Interviewer: The target is an RHS repeat domain-containing protein from an unclassified Mesorhizobium: MRQTKRKSESIHGNVVSENRTISSIQYAAGYGYDLDKNLTQITYPSGLLVSYQRDAQGRVVGITSKLNVTASTVTLASGGQYLPFGSMNALAQGNGVQMTYSYDQDYRLTRIQAGAAQDLTIGYDAASHIASLTDGVTPSLTQTFQYDLVGRVTNGVGTYG

The starting design is a 63-residue minibinder: MKDPRLSLFPDRIVLEFPDGRRLVIPIPPEMRDQNDQLILQGIFWFALRQEGIVPRLVVRRRR

Co-folded model of the target and the binder:
């Protein structure tokens, strides 16, 4: 008789509860595509499925997951809306909290907000490399980067590795 | 490593636990620009938070 898996979890629960196999690393076991050759599904050896929902233009507007093919679908994100220049403007989390995205005049993403749960500010250097990730919810997770003359990261500062 | 990590690479997002367990999530080829990569990483970060996990965000620009 098989033990019941935690059905309310999708990504973390699958990784944690299914990791008793020989390999501790899960790579995709298979890929699904639509008729336009856009990736629509990722299948893992654990049985986890990650699916992308797309609009008529092929742009990702939602993400769902399942512990396996017979499990209930968990919505991770939905209702993606895009700006005229092709970047995402808004998206709803699975719990209904709105994610919003801000851009500078060069169309670079400068802020990701999700209620009180996430507030990330992205700073750039003159070459448009990411120079900082400022965490407005957990300031100790703030990260800065420096680059050499060929654009390779030479220094990462903060609690990120 | 003390905390789970959600690492952004040019072609993938990796969820990594302190005990070495990993989940690799490929980035769709059409979402390769820097904005889309950060947005996708944020979606999975927030989904993990819904599951009770607050991973550290890591951005890696190579490999």
């Amino acid at each position: 008789m098989r033990q019941t898996k935690r059905k309310s979890e999708s990504i973390h629960g699958n990784v944690v509860s299914e990791n008793r196999t020989i390999s501790s690393i899960q790579y995709a076991a298979g890929y699904g595509y639509d008729l336009d050759k856009n990736l629509t599904q990722i299948t893992y050896p654990s049985g986890l499925l990650v699916s992308y929902q797309r609009d008529a233009q092929g742009r990702v507007v939602g993400i769902t997951s399942k512990l396996n093919v017979t499990a209930s679908t968990v919505t991770l994100a939905s209702g993606g809306q895009y700006l005229p220049f092709g970047s995402m403007n808004a998206l709803a989390q699975g719990n209904g909290v709105q994610m919003t995205y801000s851009y500078d005049q060069d169309y670079r993403l400068t802020r990701i907000q999700a209620g009180a749960a996430q507030d990330l500010t992205i700073g750039y250097d003159a070459a448009s490399h990411i120079a900082s990730l400022t965490d407005g919810v957990t300031p100790s997770l703030t990260q800065t980067f420096q680059y050499d003359l060929v654009g390779r990261v030479t220094n990462g500062v903060g609690t990120y590795g | 490593m003390k905390d789970p990590r959600l690492s952004l690479f040019p072609d993938r997002i990796v969820l990594e636990f302190p005990d070495g367990r990993r989940l690799v999530i490929p980035i769709p080829p059409e979402m390769r620009d820097q904005n889309d990569q950060l947005i996708l990483q944020g979606i999975f970060w927030f989904a993990l938070r819904q599951e009770g996990i607050v991973p550290r965000l890591v951005v890696r620009r190579r490999r």

What does the site look like?

Designer: The binder's third strand pairs with the backbone of target Ser24 and Gln26. Its helix lays hydrophobic side chains against target Ile63, Leu76, Met88 and Leu109, with polar residues near both ends reaching the target's backbone. All structures and binding outcomes here are computed, not measured. Each step mutates the parent, meaning the best design so far.

Interviewer: I'm tempted to drop the first step, Asn35Pro, Glu51Gln and Arg56Glu. Would I miss a better predicted binder?

Designer: Asn35 hydrogen-bonds to the backbone of target Tyr107 and Leu109, Glu51 to that of target Ser10 through Gly13, and Arg56 has no steady partner. Drop it; predicted binding declines sharply. No reliable pose emerges. Both ends of the helix may lose their hold, but the mutations can't be separated.

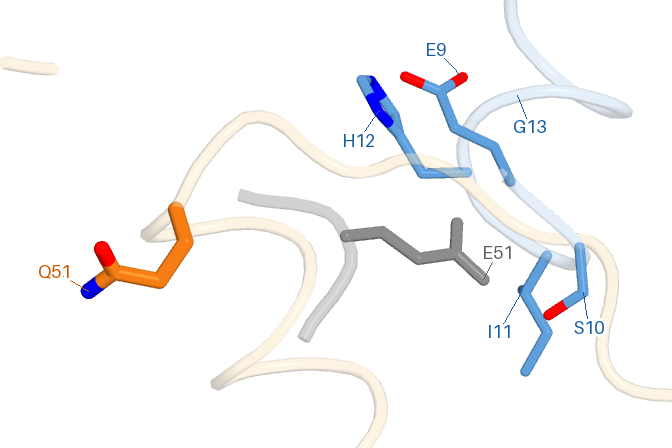
Glu51Gln overlaid on the parent's pose near target Glu9 through Gly13, with the old side chain gray, the new orange and target residues blue. These views use one predicted model apiece and draw its polar contacts as dashes; the discussion ignores those that don't recur across predictions.

Interviewer: Does Asn35Val with Arg49Val bring stronger predicted binding?

Designer: Besides its hydrogen bonds, Asn35 rests against target Tyr103, Arg108 and Leu109, while Arg49 bonds to the backbone of target Ala117. No, predicted binding weakens greatly. The binder can't be placed with confidence, perhaps because valine's side chain cannot hydrogen-bond.

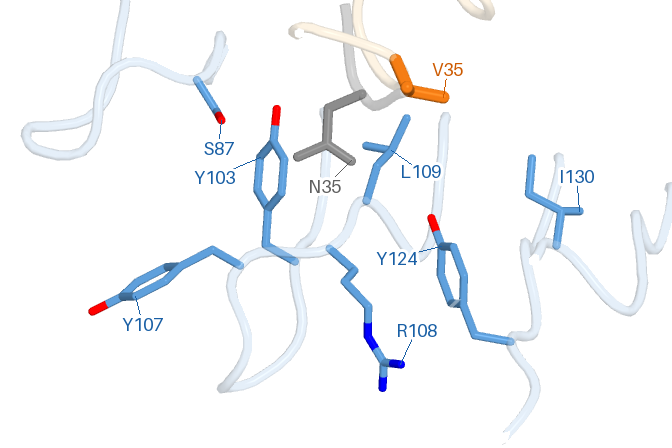
Asn35Val overlaid on the parent's pose, near target Tyr103, Tyr107 and Leu109.

Interviewer: If Asn35Val came with Glu30Leu instead, would binding be expected to suffer?

Designer: Glu30 forms a salt bridge with target Arg54. Yes, modelled binding suffers badly. Again the pose is uncertain. Leucine cannot keep that bridge, although the recurring loss of Asn35 is also suspect.

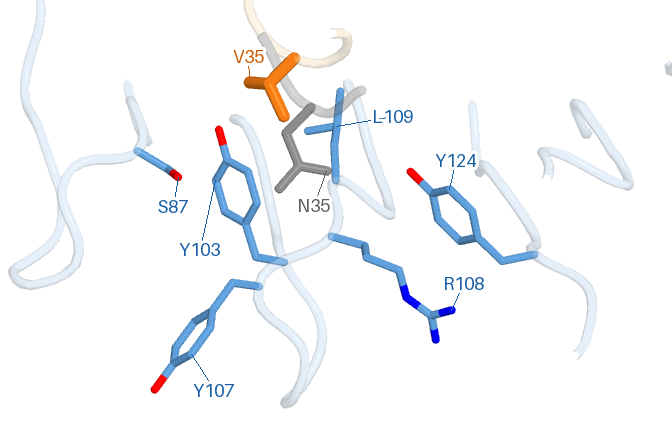
Asn35Val beside target Ser87, Arg108 and Leu109.

Interviewer: Should the combination of Leu23Lys, Asn35Trp and Trp45Phe be avoided?

Designer: Leu23 touches target Val15, Gln26, Tyr44 and Leu48, Asn35 holds the target's backbone, and Trp45 meets target Gln118. Yes, predicted binding drops steeply. Without a trustworthy pose, I can only infer that lysine puts charge in a greasy patch or that tryptophan crowds the space at 35.

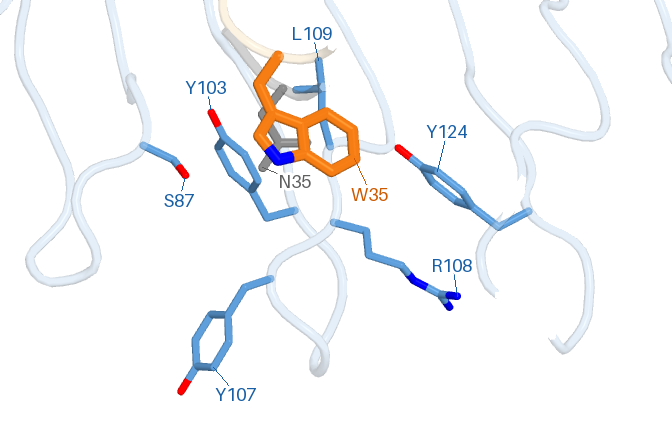
Asn35Trp among target Tyr103, Leu109 and Tyr124.

Interviewer: Give a verdict on Arg49Gly with Leu57Gly: is modelled binding tighter, looser or the same?

Designer: Arg49 has its bond to target Ala117, and Leu57, in the fourth strand, only grazes target Gln118, Leu120 and Gln143. Much looser, by prediction. The Ala117 bond disappears, Gly57 brushes target Tyr160, and binder Leu23, Trp45 and Leu48 lose contacts. Flexible glycines may destabilize the helix and strand.

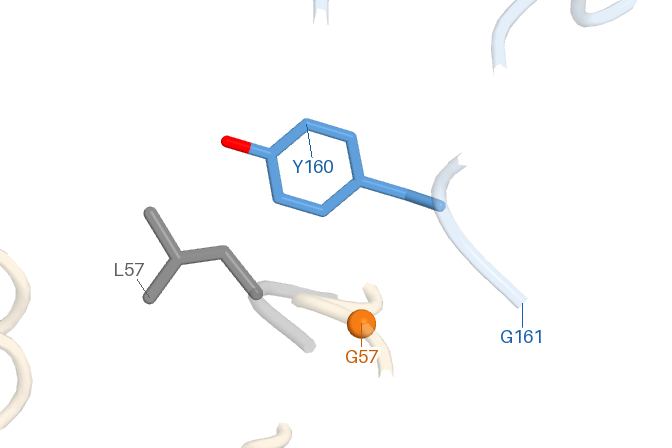
Leu57Gly near target Tyr160 and Gly161, with the parent overlaid on the new pose.

Interviewer: Are Asp3His and Leu23Met expected to make the binder stickier?

Designer: Asp3 is a loop residue without a steady partner, and Leu23 occupies the patch around target Tyr44. Yes, it is predicted to be stickier, and this becomes the parent. Met23 lies against target Tyr44 and Leu48, Asn35 gains a hydrogen bond to target Ser87, and Leu57 settles on target Leu120. Since His3 makes no steady contact, pliable, nonpolar methionine is the likelier contributor, though it isn't isolated.

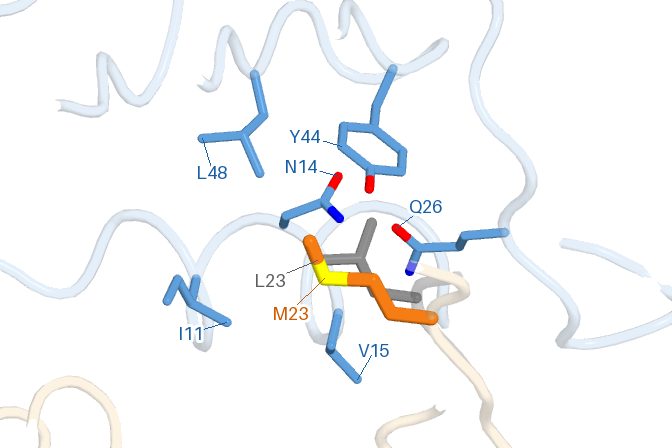
Leu23Met with target Val15, Tyr44 and Leu48.

Interviewer: Would I miss a better predicted binder by dropping Glu30Asp, Asp36Gln and Arg62Asn?

Designer: Glu30 pairs with target Arg54, Asp36 in the helix skims target Gly86, and Arg62 in the tail has no lasting contact. Yes, keep them; predicted binding improves, making this the parent. Asp30 retains the salt bridge, Gln36 hydrogen-bonds to the backbone of target Met88, and Asn62 stays free. Glutamine's longer reach and ability to donate a hydrogen bond may help.

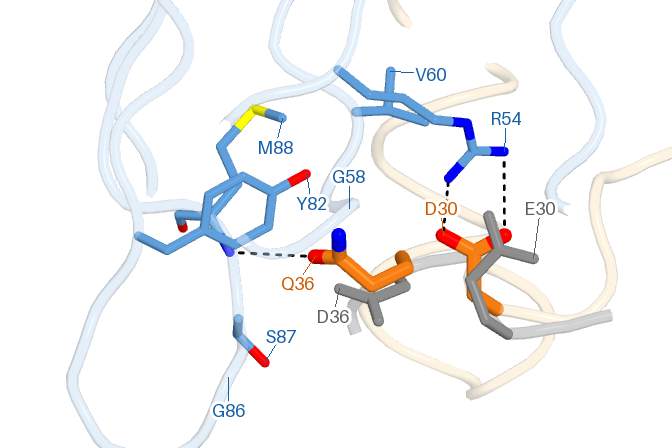
Glu30Asp and Asp36Gln with target Arg54, Gly86 and Met88.

Interviewer: Do Phe46Tyr, Arg49Lys and Leu57Gln give stronger predicted binding than that parent?

Designer: Phe46, in the helix, contacts target Gln93, Asn95, Val97, Ala114 and Ala117. Arg49 now lacks a steady partner, and Leu57 makes a backbone hydrogen bond to target Gln143. Yes, predicted binding is stronger, and all three carry forward. Tyr46 hydrogen-bonds to target Asn95, Lys49 bonds to the Ala117 backbone, and Gln57 makes only glancing contacts. A hydroxyl-bearing ring plausibly suits this partly polar pocket, but the credit belongs to the set.

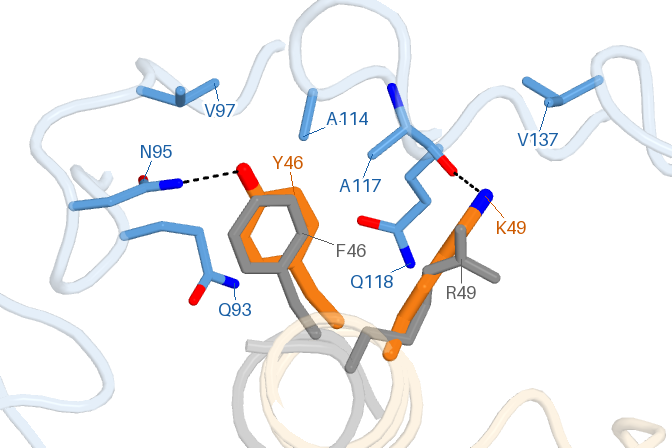
Phe46Tyr and Arg49Lys with target Gln93, Asn95 and Ala117.

Interviewer: Would computed binding suffer with Ile39Leu and Trp45Leu?

Designer: Both are in the helix, Ile39 against target Met88 and Tyr101, Trp45 against target Gln118. Yes, predicted binding suffers severely. Leu39 keeps the same partners, Leu45 hardly reaches Gln118, and binder Phe17 and Arg21 lose target Val15. Losing the large ring may matter, though the contacts don't fully explain so big a fall.

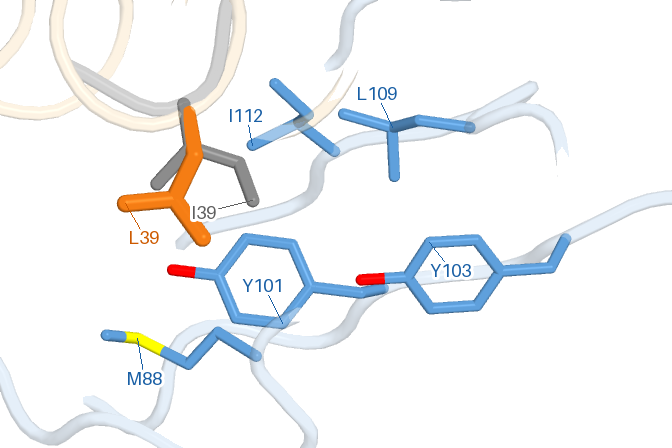
Ile39Leu beside target Met88 and Tyr101.

Interviewer: Should I avoid Met23Glu, Asn35Pro and Tyr46Leu together?

Designer: Met23 now touches target Ile11, Asn14, Val15 and Tyr44. Asn35 bonds to target Ser87, Tyr107 and Leu109, and Tyr46 to target Asn95. Yes, computed binding plunges. There is no dependable pose. Charge in a nonpolar patch, proline in the helix and a missing ring could each contribute.

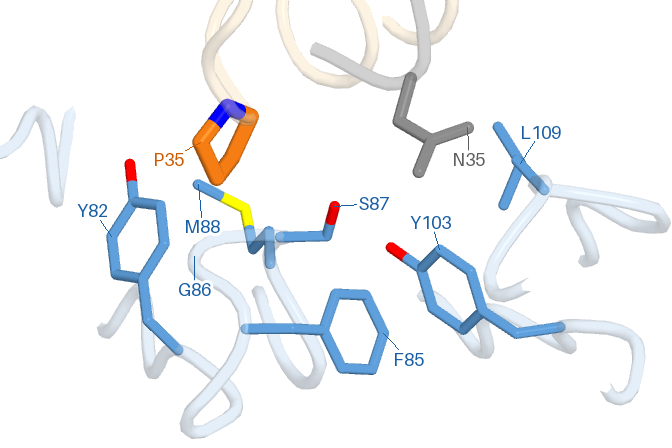
Asn35Pro overlaid on the parent's pose, near target Ser87, Tyr103 and Leu109.

Interviewer: Is the prediction tighter, looser or the same for Gln57Leu, Val59Ile and Arg63Gln?

Designer: Gln57 brushes target Leu120 and Leu133, Val59 on the same strand meets target Ile130 and Phe145, and Arg63 has no steady contact. About the same in the prediction, so the parent stays. Leu57 sits more firmly on its neighbours and Ile59 adds target Leu133, but Lys49 and Glu51 lose some contacts, possibly cancelling the gain.

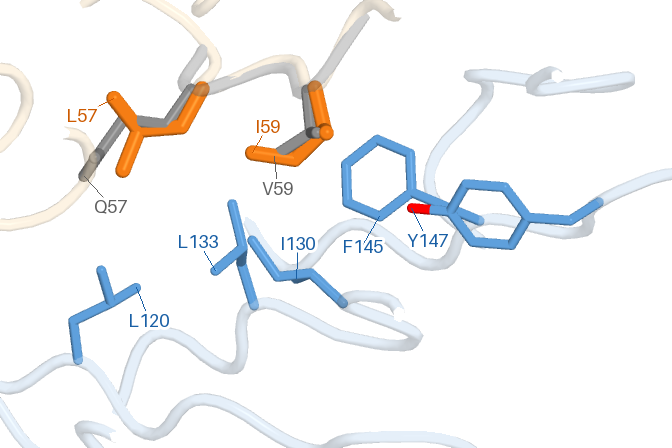
Val59Ile and Gln57Leu with target Leu120, Leu133 and Phe145.

Interviewer: Is Phe17Tyr with Pro26Ile predicted to be stickier?

Designer: Phe17, in the second strand, touches target His12 and Val15, and Pro26, in the third, touches target Tyr31 and Ile42. No, expected binding is about unchanged, and neither is kept. Tyr17 retains only Val15 and Ile26 only Tyr31. New contacts elsewhere, including Arg60 with the backbone of target Gly161, may compensate.

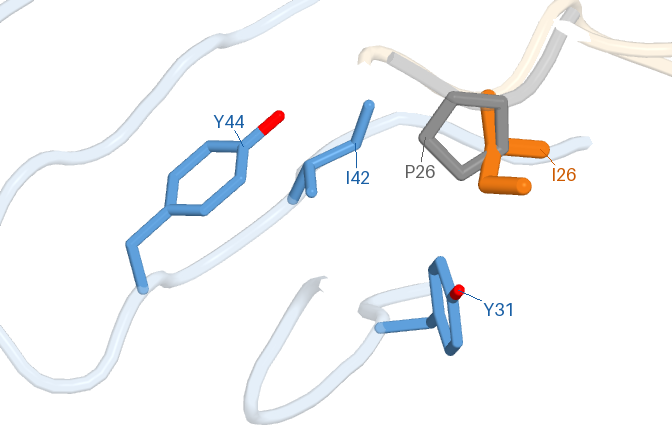
Pro26Ile beside target Tyr31, Ile42 and Tyr44.

Interviewer: Suppose I drop Gln57Leu, Val58Gln and Val59Ile. Am I missing a better predicted binder?

Designer: Gln57 and Val59 sit as before, and Val58 lightly touches target Gln143, Phe145 and Val157. No, it is predicted to bind about the same, so the parent stands. The extra hydrophobic contacts return and Gln58 hydrogen-bonds to target Gln143, while Glu51 loses its packing against target Ile11. Added contact along this strand seems to buy little.

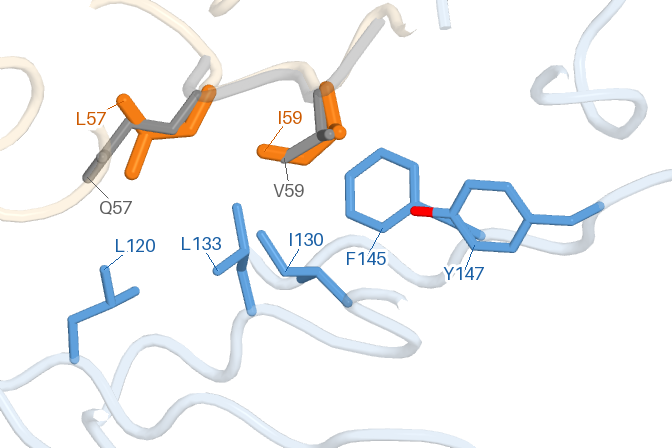
Val59Ile and Gln57Leu near target Leu120, Ile130 and Leu133.

Interviewer: Do Pro26Ser, Gln36Met and Glu51Lys strengthen predicted binding?

Designer: Pro26 rests on target Tyr31 and Ile42, Gln36 bonds to target Met88, and Glu51 holds the backbone of target Ser10 through His12, close to the like-charged Glu9. No, modelled binding weakens. Ser26 hydrogen-bonds to Tyr31 and Met36 meets target Tyr82 and Met88, but Lys51 finds no steady partner. Accepting hydrogen bonds from that backbone probably matters more than relieving the repulsion.

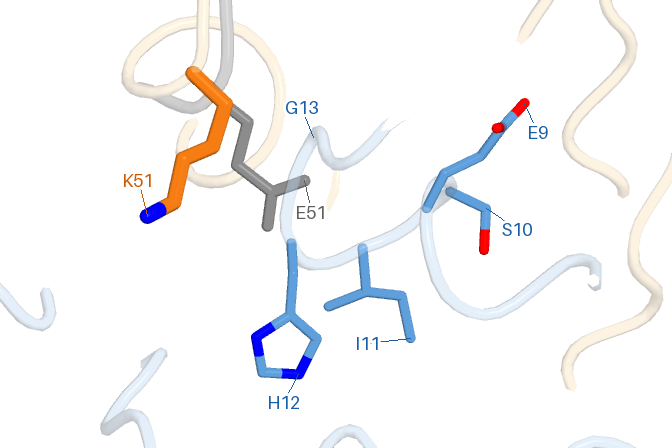
Glu51Lys with target Glu9 through Gly13.

Interviewer: If Pro28Leu and Gly42Gln were made, would modelled binding suffer?

Designer: Pro28, in a loop, touches target Leu39 and Tyr52, and Gly42, in the helix, makes a backbone hydrogen bond to target Gln118. Yes, it is predicted to suffer. Leu28 keeps the same neighbours, and Gln42 reaches target Ile112 and Leu120 while bonding to Gln118. However, binder Arg22, Asn35 and Gln36 lose hydrogen bonds, suggesting that the added bulk shifts the binder.

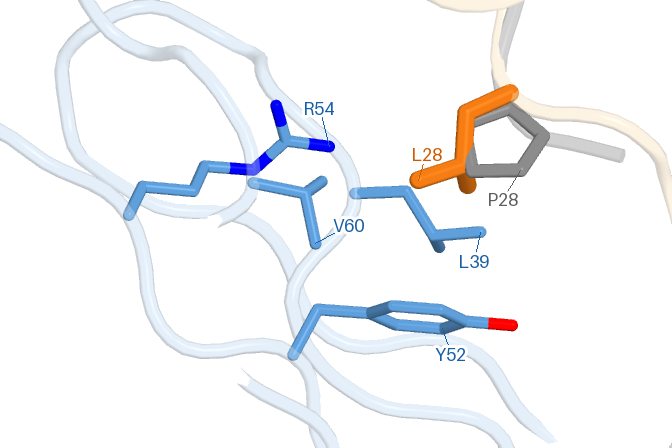
Pro28Leu beside target Leu39 and Tyr52.

Interviewer: Should Gly42Ser, Tyr46Leu and Glu51Arg be avoided?

Designer: The parent's residues bond to target Gln118, Asn95 and the Ser10 to His12 backbone, respectively. Yes, predicted binding drops. Ser42 touches target Ile112, Leu46 stays in its pocket without the Asn95 bond, and Arg51 merely grazes target Val74 and Leu76. The lost hydrogen bonds are a likely cause.

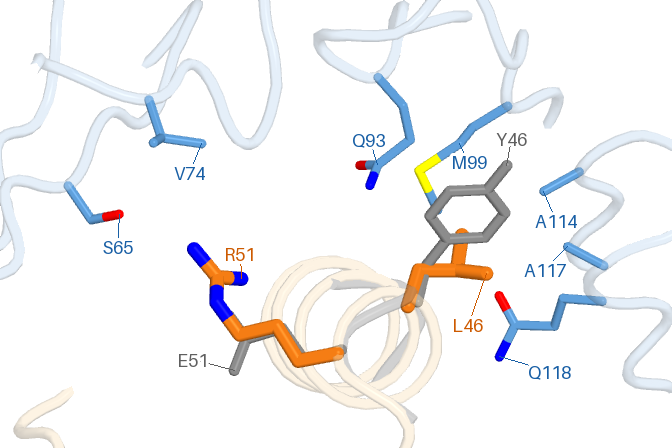
Tyr46Leu and Glu51Arg with target Val74, Gln93 and Ala117.

Interviewer: What is the verdict on Arg22Val, Met23Gln and Ile39Gly?

Designer: Arg22 pairs backbone to backbone with target Ser24 and Gln26, Met23 spans target Ile11, Asn14, Val15 and Tyr44, and Ile39 lies against target Met88 and Tyr101. Looser, as modelled. Val22 touches target Ile25 but loses the pairing, Gln23 keeps only Tyr44, and Gly39 trades its packing for a backbone bond to Tyr101. Both strand and helix probably sit less snugly.

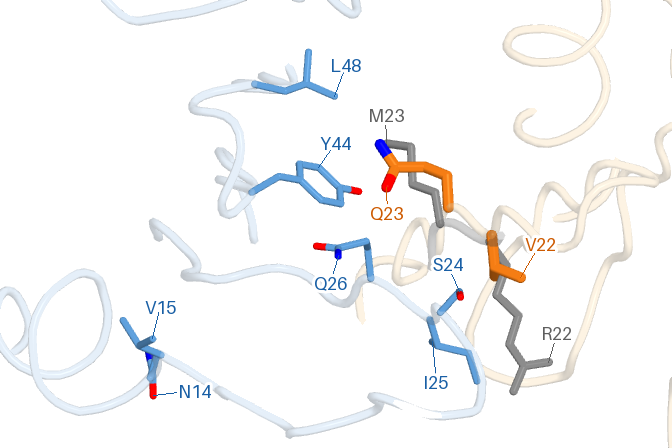
Met23Gln and Arg22Val with target Ser24, Ile25, Gln26 and Tyr44.

Interviewer: Which design comes out best overall?

Designer: The one carrying Asp3His, Leu23Met, Glu30Asp, Asp36Gln, Phe46Tyr, Arg49Lys, Leu57Gln and Arg62Asn. It is predicted to bind far better than the start, with a confidently modelled interface.

Its sequence is: MKHPRLSLFPDRIVLEFPDGRRMVIPIPPDMRDQNQQLILQGIFWYALKQEGIVPRQVVRRNR

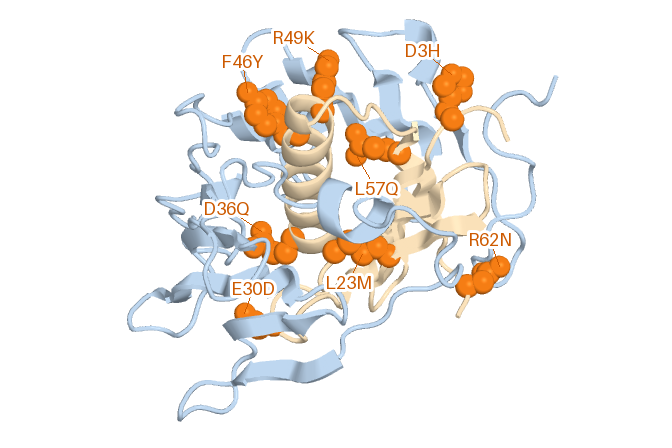
The final complex, with the target pale blue, the binder pale orange and side chains that differ from the start as orange spheres.

Interviewer: So what does this target want from a binder?

Designer: The predictions favor a hydrophobic helix face held by polar side chains at both ends. Binder Leu38, Ile39, Ile43 and Phe44 supply the face, while Asn35 and Glu51 hydrogen-bond to the target's backbone. Between those ends they favor glutamine at 36, glycine at 42, tryptophan at 45, tyrosine at 46 and lysine at 49. Outside the helix, they favor backbone pairing through 22 and 24, a flexible nonpolar side chain at 23, and an acid at 30 facing target Arg54.

Because the mutations come in groups, these individual preferences are inferences. The predictions disfavor designs that replace Asn35, put positive charge at 51, make 23 polar or charged, enlarge 42, shrink 45, or introduce glycine at 39, 49 or 57. Extra hydrophobic contact at 57 and 59 is tolerated, with no clear predicted gain.